Designing an antibody Fv against a WYL domain

The site on this WYL domain-containing protein from Bacillaceae poses a mixed chemical problem. Its strands expose hydrophobic side chains alongside backbone groups and charged residues, so a binder must cover the greasy surface without leaving buried polar atoms unpaired.

The target sequence is: MKGQLRRAIENKKKIEMIYLSAEGMVTQRSITIIQMNETHLIAYCHKRRQRRMFKIDHILSLEETA

The starting Fv is: VH: QVQLVQSGAEVKKPGASVKVSCKASGYTFTSNIINWVRQATGQGLEWMGWMFGGNGRTGYAQKFQGRVTMTRNTSISTAYMELSSLRSEDTAVYYCARSLFLSDNQPEPSKAVWGQGTTVTVSS VL: QSVLTQPPSVSAAPGQKVTISCSGSSSIGDDNYFYWYQQLPGTAPKLLIYSNNQRPSGIPDRFSGSKSGTSATLGITGLQTGDEADYYCGTVDYDGGPYWVFGGGTKLTVL

In silico complex, binder last:
Amino acid sequence: MKGQLRRAIENKKKIEMIYLSAEGMVTQRSITIIQMNETHLIAYCHKRRQRRMFKIDHILSLEETA
Amino acid sequence: QVQLVQSGAEVKKPGASVKVSCKASGYTFTSNIINWVRQATGQGLEWMGWMFGGNGRTGYAQKFQGRVTMTRNTSISTAYMELSSLRSEDTAVYYCARSLFLSDNQPEPSKAVWGQGTTVTVSS
Amino acid sequence: QSVLTQPPSVSAAPGQKVTISCSGSSSIGDDNYFYWYQQLPGTAPKLLIYSNNQRPSGIPDRFSGSKSGTSATLGITGLQTGDEADYYCGTVDYDGGPYWVFGGGTKLTVL
Repeated sequence: MKGQLRRAIENKKKIEMIYLSAEGMVTQRSITIIQMNETHLIAYCHKRRQRRMFKIDHILSLEETA
Repeated sequence: QVQLVQSGAEVKKPGASVKVSCKASGYTFTSNIINWVRQATGQGLEWMGWMFGGNGRTGYAQKFQGRVTMTRNTSISTAYMELSSLRSEDTAVYYCARSLFLSDNQPEPSKAVWGQGTTVTVSS
Repeated sequence: QSVLTQPPSVSAAPGQKVTISCSGSSSIGDDNYFYWYQQLPGTAPKLLIYSNNQRPSGIPDRFSGSKSGTSATLGITGLQTGDEADYYCGTVDYDGGPYWVFGGGTKLTVL
């Protein structure tokens, strides 16, 4: 997963992410990943048009769209 | 409509294993998680863990670490919960339940349904 | 270890109001979200309240939820005999990963 994340950051890829929220909801989000560390990433959320932080351990899946 | 249909009742001896199935319909199985929750007779709900239908990733309650395995078969949209080294205390109704899903920031709470339950009896 | 404590039972007459408390242990964070489930006799639980105070479609507004710090409250007004059920609060314990925690349940009797 982390290698996929690094390539997505370098290529500014648009990603479909399935994410398990802090509320325990499963969410599907369209993002462009900006940066990451060992535990978190920051991404631009295309639907909300804003940057948000995500815990890497809560990412269920990632899929590049284009 | 979203529906979860579980396998039938099981009777087991102590030390055996049980595998309960949960067949899902009415939603994209690979885009959500299934929770497993059990309830002993006259007792409360006890969360056991979750499994993601897309890739089989799991998170288990600490109490069940080492004894529970949650899996799936995506071609038939079916989740499984296997509990090993059974004891009489494991006698319960076992439920599968679909987690609440947000699509386009709209929650689908009416689709956060539970299966009908599977009774597992562990007796010598 | 996160623990949610509920009274074991509550009762009230038809038409009355009842509240069911859900008290979180100190390990429950102030920013936790609470769920409520209704379990009618002989049936699987059903989602009643999510995200502290949100009702799924089809749940009447006489059911309400609220949160204060690490505690949650379910309110039921205009009690009906069909509301007789077990009620469970739940939350997600966020430390170390999302783990669900349920309260011990409250039996509501409508007398």

Every structure and binding outcome here comes from computation rather than experiment. Binder residues are marked VH or VL and numbered sequentially along each chain; unmarked residues belong to the target. Each design is built on, and compared with, the best so far, called the reference.

Initially, VH Leu100 and VH Leu102 in CDR-H3 pair their backbones with Val26. CDR-H2 covers Ile18 and Leu60, while VL surrounds the turn at Ala22 and Glu23.

1. If VH D104W and VL Y94V were made, predicted binding would be compromised. The variant has no reliable pose. Tryptophan cannot keep the salt bridge from VH Asp104 to Lys47, and valine probably cannot span Ala22, Lys55 and His58 as VL Tyr94 does.

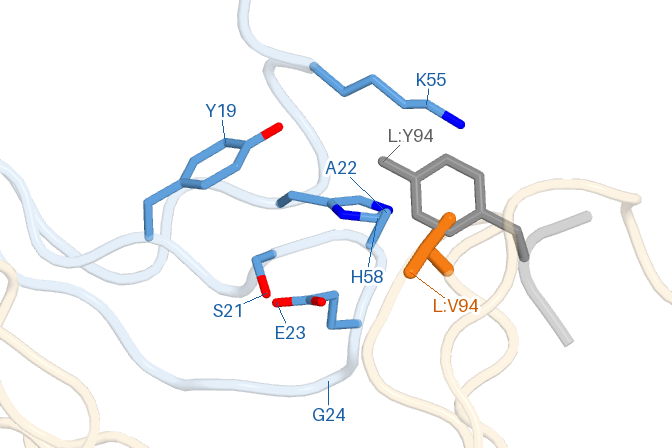
VL Y94V overlaid on the reference pose, with the old side chain gray, the new one orange and target residues, including Ala22, Lys55 and His58, blue. Here and below, any dashes link polar atoms that lie close in one sampled model; the description keeps to bonds found in a majority of the models.

2. In the models, VH F52N with VL Y33F appears to compromise binding. No convincing complex emerges. Removing the VH Phe52 ring from Ile18 and Leu60 looks costlier than removing a hydroxyl near Glu23, but the effects are not separated.

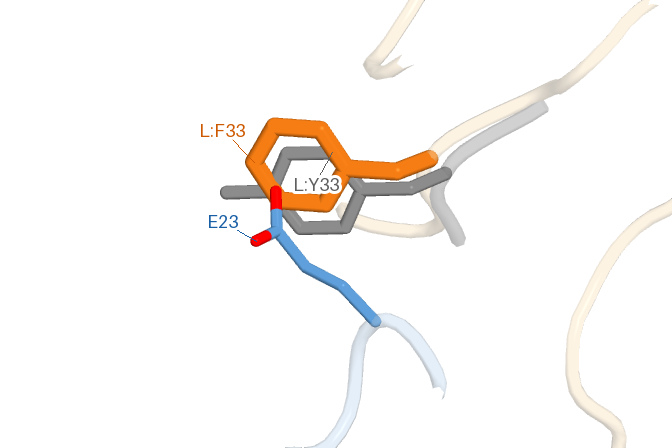
VL Y33F on the reference pose, beside target Glu23.

3. Predicted binding after VH F52Y and VL V92D is far weaker. The pose is uncertain, but a hydroxyl near Ile18 and Leu60 and a carboxylate against Gly24 could both be costly to bury.

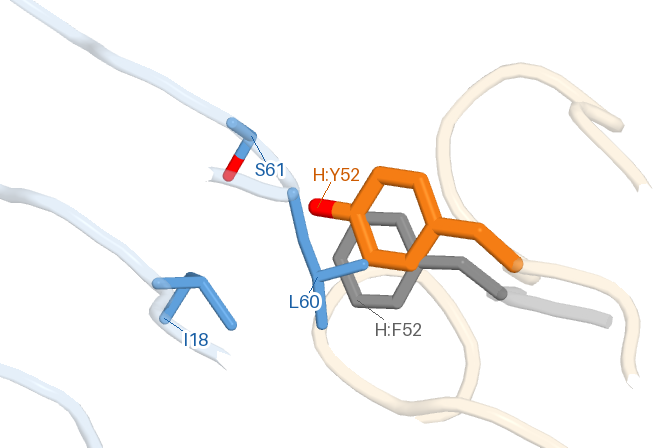
VH F52Y on the reference pose, near target Ile18, Leu60 and Ser61.

4. With VH D104E and VL G29N, binding would be expected to improve greatly. VH Glu104 trades the Lys47 salt bridge for packing against Arg29 and Lys47, a hydrogen bond to the Ser30 backbone, and backbone pairing with Gln28. VH Leu102 also pairs with Gln28, VH Phe101 rests against it, and VH Pro109 meets Met25, although some packing elsewhere is lost. The extra methylene plausibly lets the loop follow the strand further. VL residue 29 makes no lasting contact before or after, but could act indirectly. This design becomes the reference.

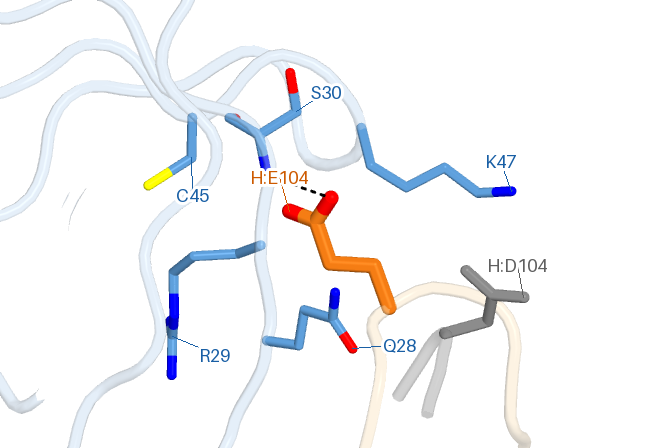
VH D104E with target Gln28, Arg29, Ser30 and Lys47.

5. As modelled, VH S99A with VL P98I appears to compromise binding severely. The Fv cannot be placed with confidence. In the reference, VH Ser99 only grazes Val26 and VL Pro98 lies against Leu20, so direct contacts explain little of so large a loss.

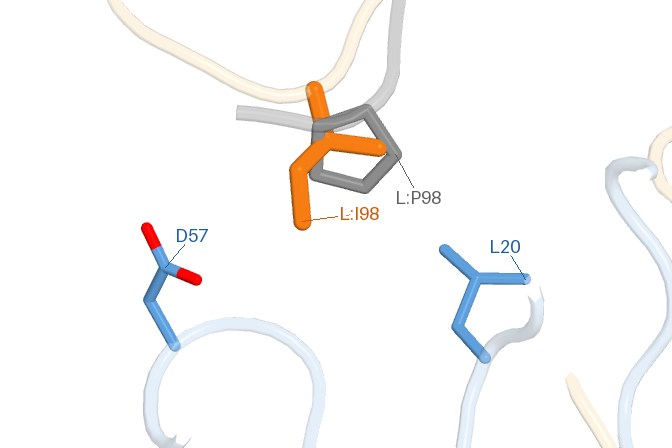
VL P98I on the reference pose, near target Leu20 and Asp57.

6. Computed binding after VH S31K and VL P98I is stronger. VH Lys31 leans on Ile18, which serine only brushed, and VL Ile98 keeps the Leu20 contact. VH Leu102 gains packing with Met25, as does VL Trp100 with Leu20. Both replacements enter the reference. Since VL Ile98 is acceptable here, suspicion for design 5 falls on VH S99A.

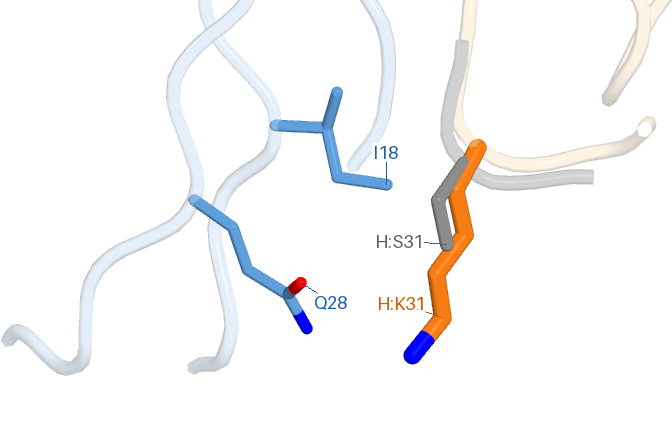
VH S31K with target Ile18 and Gln28.

7. If VH F101G and VH L102E were made, modelled binding would suffer. Glycine gives up the ring's packing against Val26 and Gln28, while glutamate shifts from Met25 to Thr27. Backbone pairing survives at Val26 but disappears at Gln28, suggesting that the original side chains help hold the loop along the strand.

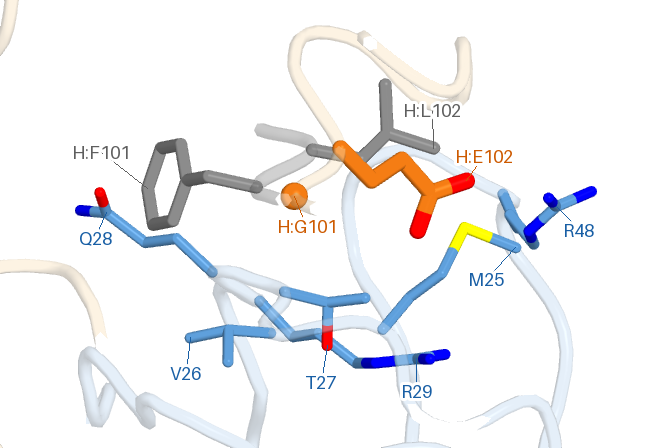
VH F101G and VH L102E along target Met25 to Arg29.

8. The calculation suggests that VH P109I with VL Y94M weakens binding. The new side chains keep the old partners, Met25 for the first and Ala22 and His58 for the second. VH Leu102 loses Met25, perhaps through crowding, but the contacts offer no fuller explanation.

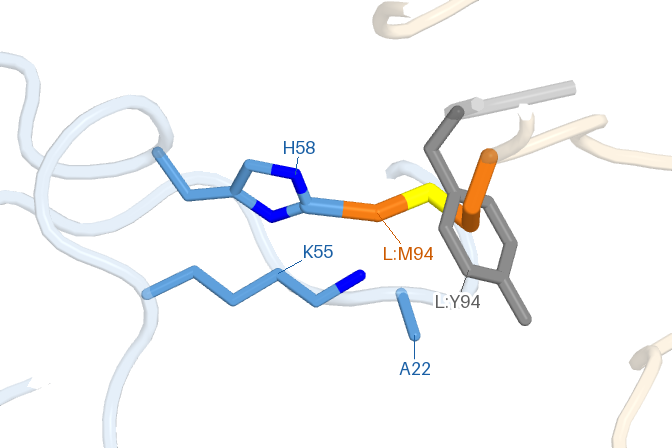
VL Y94M with target Ala22, Lys55 and His58.

9. Binding after VH K31L and VH F101L is predicted to be weaker. VH Leu31 still meets Ile18, but VH Leu101 reaches only Val26, and both backbone pairings with Gln28 vanish. As in design 7, VL Asp31 gains a salt bridge to Lys55 without rescuing the result. Both designs suggest that the phenyl ring supports pairing at Gln28.

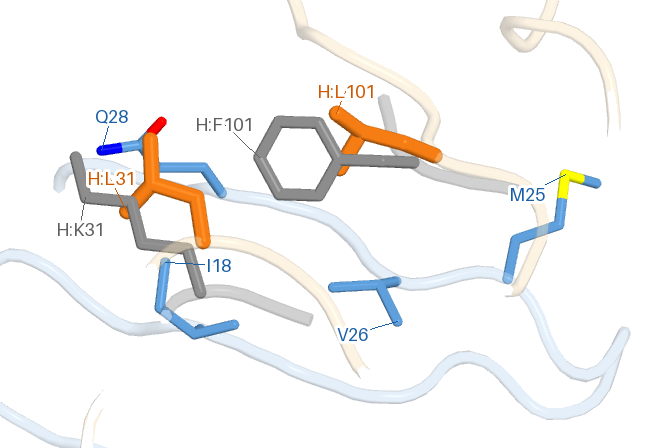
VH K31L and VH F101L with target Ile18, Met25, Val26 and Gln28.

10. With VH N32F and VL Y33K, binding would be expected to decline. The phenylalanine loses asparagine's contact with Val26, and the lysine leaves Ala22 and touches Glu23 without forming a salt bridge. VH Lys31 also trades Ile18 for a hydrogen bond to Gln28. The lost packing apparently outweighs the new contacts.

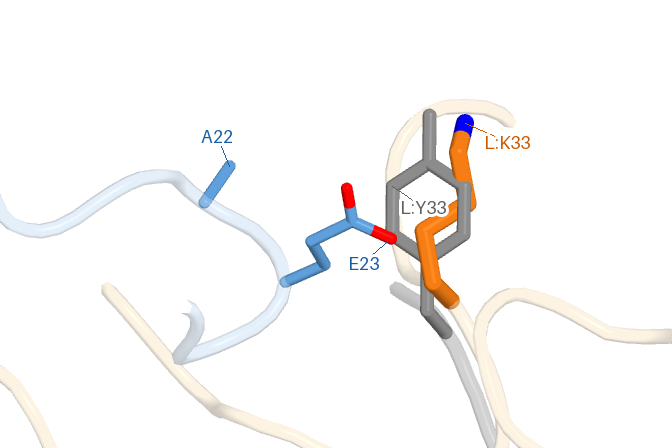
VL Y33K with target Ala22 and Glu23.

11. In the models, VH E104N with VL I98T appears to impair binding. VH Asn104 loses the bonds to Gln28 and Ser30 and merely skims Lys47. VL Thr98 keeps Leu20 and adds a hydrogen bond to His58, though VL Trp100 slips off Leu20. Asparagine is as short as the original aspartate, which fits a need for glutamate's reach.

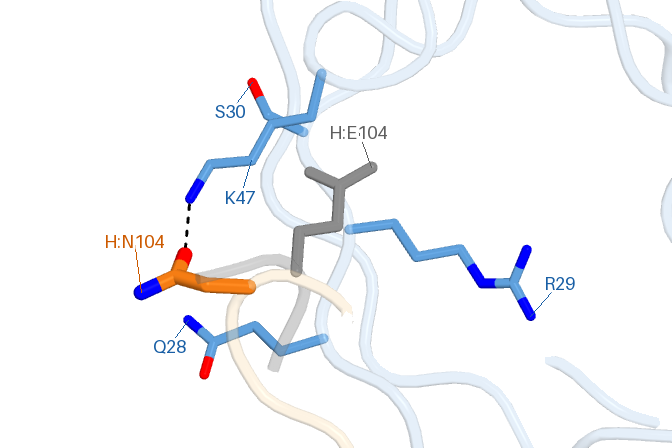
VH E104N with target Gln28, Arg29, Ser30 and Lys47.

12. Predicted binding after VH W50L and VH L102I is much weaker. Without a trustworthy pose, the cause is open: leucine may cover Leu60 less well than tryptophan, or the beta-branched isoleucine may fit poorly against Met25.

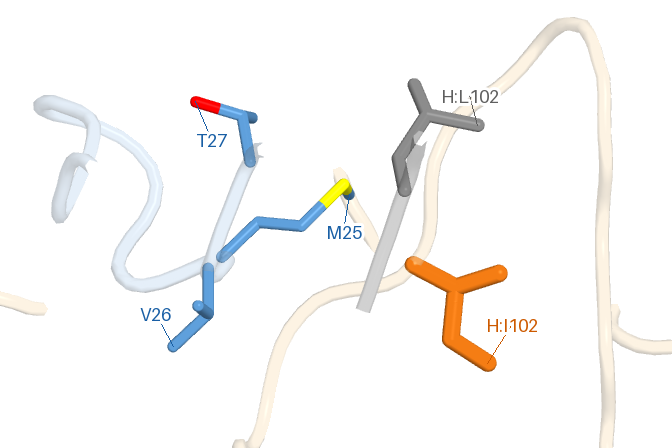
VH L102I on the reference pose, beside target Met25, Val26 and Thr27.

13. If VH R57V and VL Y94F were made, computed binding would fall sharply. No dependable arrangement is found. Valine cannot reproduce the hydrogen bonds from VH Arg57 to the Asp57 and Ile59 backbones, a likelier cause than the hydroxyl lost near Ala22 and His58.

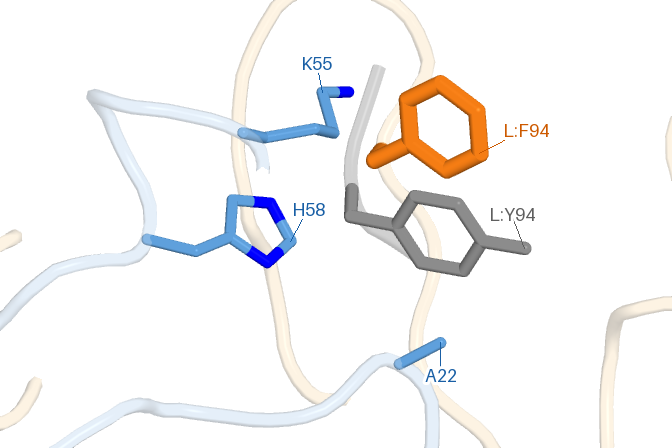
VL Y94F on the reference pose, near target Ala22, Lys55 and His58.

14. As modelled, VH L102S with VL V92E appears to damage binding badly. The geometry is unresolved. Serine removes hydrophobic cover from Met25, and glutamate puts negative charge near Glu23, echoing the aspartate in design 3.

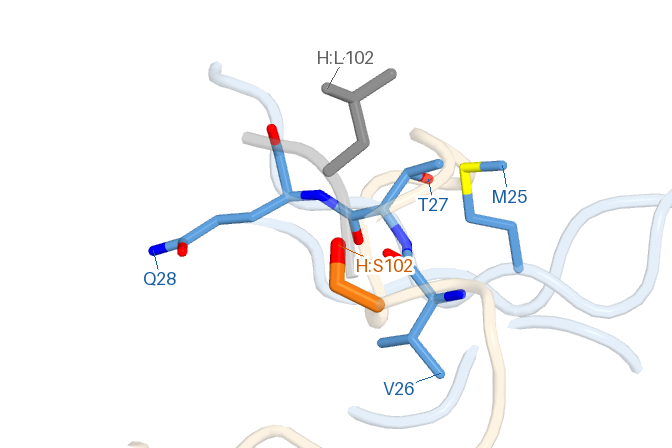
VH L102S on the reference pose, along target Met25 to Gln28.

15. Binding after VL S51K and VL I98L is predicted to be far weaker. No clear docking results. Despite its complementary charge, lysine may be too long to replace serine's hydrogen bond to Glu23, and leucine may sit differently against Leu20.

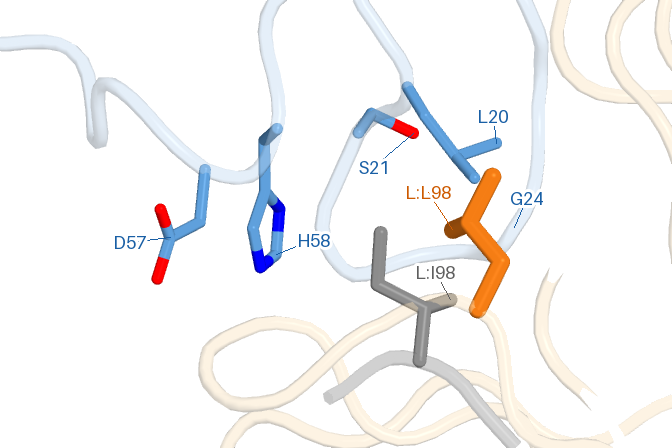
VL I98L on the reference pose, near target Leu20, Asp57 and His58.

16. With VL D31S and VL W100M, binding would be expected to drop steeply. Placement is again uncertain. VL Asp31 hardly reaches Ala22, whereas VL Trp100 covers Leu20 and Gly24, making the lost indole the likelier cause.

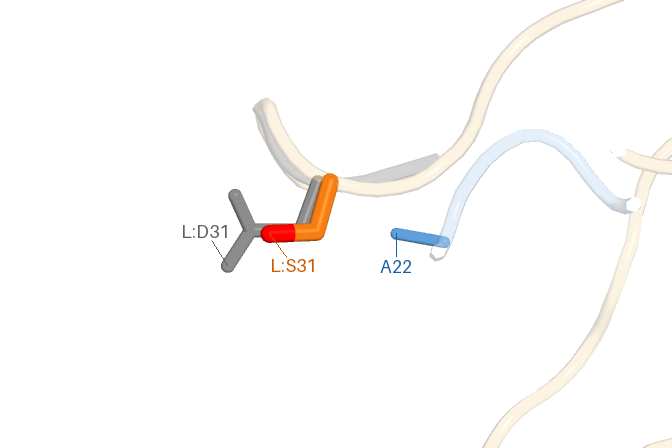
VL D31S on the reference pose, beside target Ala22.

17. In the calculation, VH S103K with VL D31S appears to be neutral. Lysine turns a glancing contact with Gln28 into packing, and its neighbours add contacts with Lys47 and Arg48, to no evident benefit. VL Ser31 stays clear of the target and seems tolerated, which points further to VL W100M in design 16. The reference is unchanged.

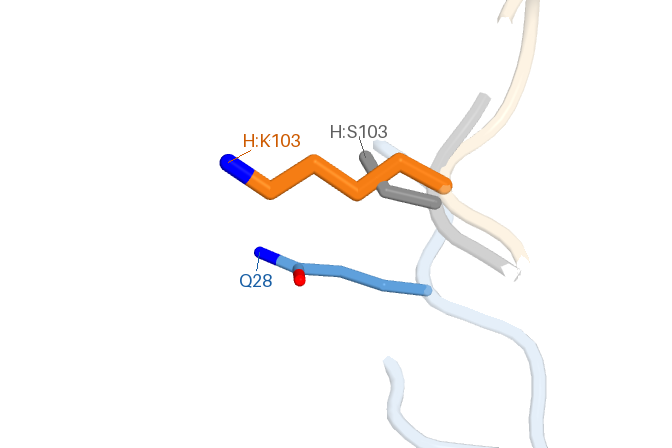
VH S103K with target Gln28.

18. Computed binding after VH S99F and VL V92I is far weaker. VL Ile92 meets Gly24 more firmly than valine did, but VH Phe99 finds no stable partner, VH Asn32 loses Val26, and VH Glu104 loses its bonds to Gln28 and Ser30. Since alanine also fared badly in design 5, VH Ser99 may shape the loop through its hydroxyl as well as its size.

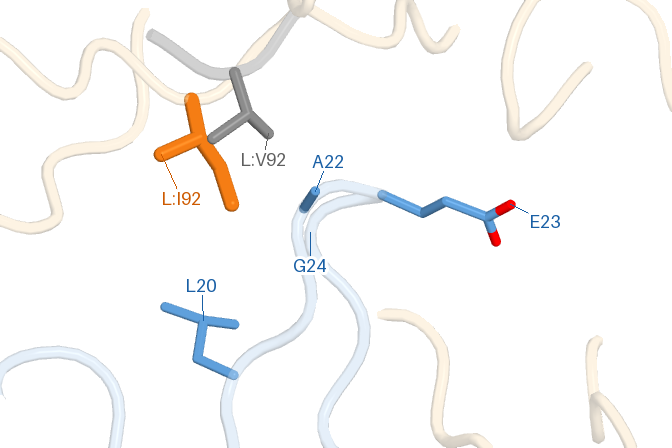
VL V92I with target Leu20, Ala22, Glu23 and Gly24.

The best overall is design 6, carrying VH S31K, VH D104E, VL G29N and VL P98I. Its predicted binding is far better than that of the starting Fv, and its interface is modelled with moderate confidence.

Its sequence is: VH: QVQLVQSGAEVKKPGASVKVSCKASGYTFTKNIINWVRQATGQGLEWMGWMFGGNGRTGYAQKFQGRVTMTRNTSISTAYMELSSLRSEDTAVYYCARSLFLSENQPEPSKAVWGQGTTVTVSS VL: QSVLTQPPSVSAAPGQKVTISCSGSSSINDDNYFYWYQQLPGTAPKLLIYSNNQRPSGIPDRFSGSKSGTSATLGITGLQTGDEADYYCGTVDYDGGIYWVFGGGTKLTVL

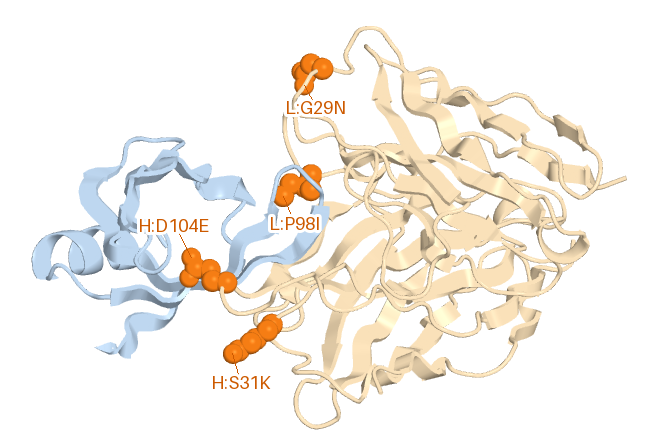
The final complex, with the target pale blue, the binder pale orange and the side chains that differ from the start as orange spheres.

The predictions favor a CDR-H3 that pairs its backbone with Val26 and Gln28, supported by an aromatic ring at VH 101, leucine at VH 102 and glutamate reaching Ser30 from VH 104. They favor broad hydrophobic cover for Ile18, Leu20 and Leu60 from VH Trp50, VH Phe52 and VL Trp100, flanked by VH Lys31 and VL Ile98. They also retain VH Arg57 as a donor to the target backbone, the small VL Ser51 at Glu23, and VL Tyr33 and VL Tyr94 around Ala22.

They disfavor shrinking the aromatics, replacing VH Ser99, putting an acid at VL 92, and gaining a salt bridge at the expense of strand pairing. Because the replacements come in pairs, each preference at a single position remains an inference.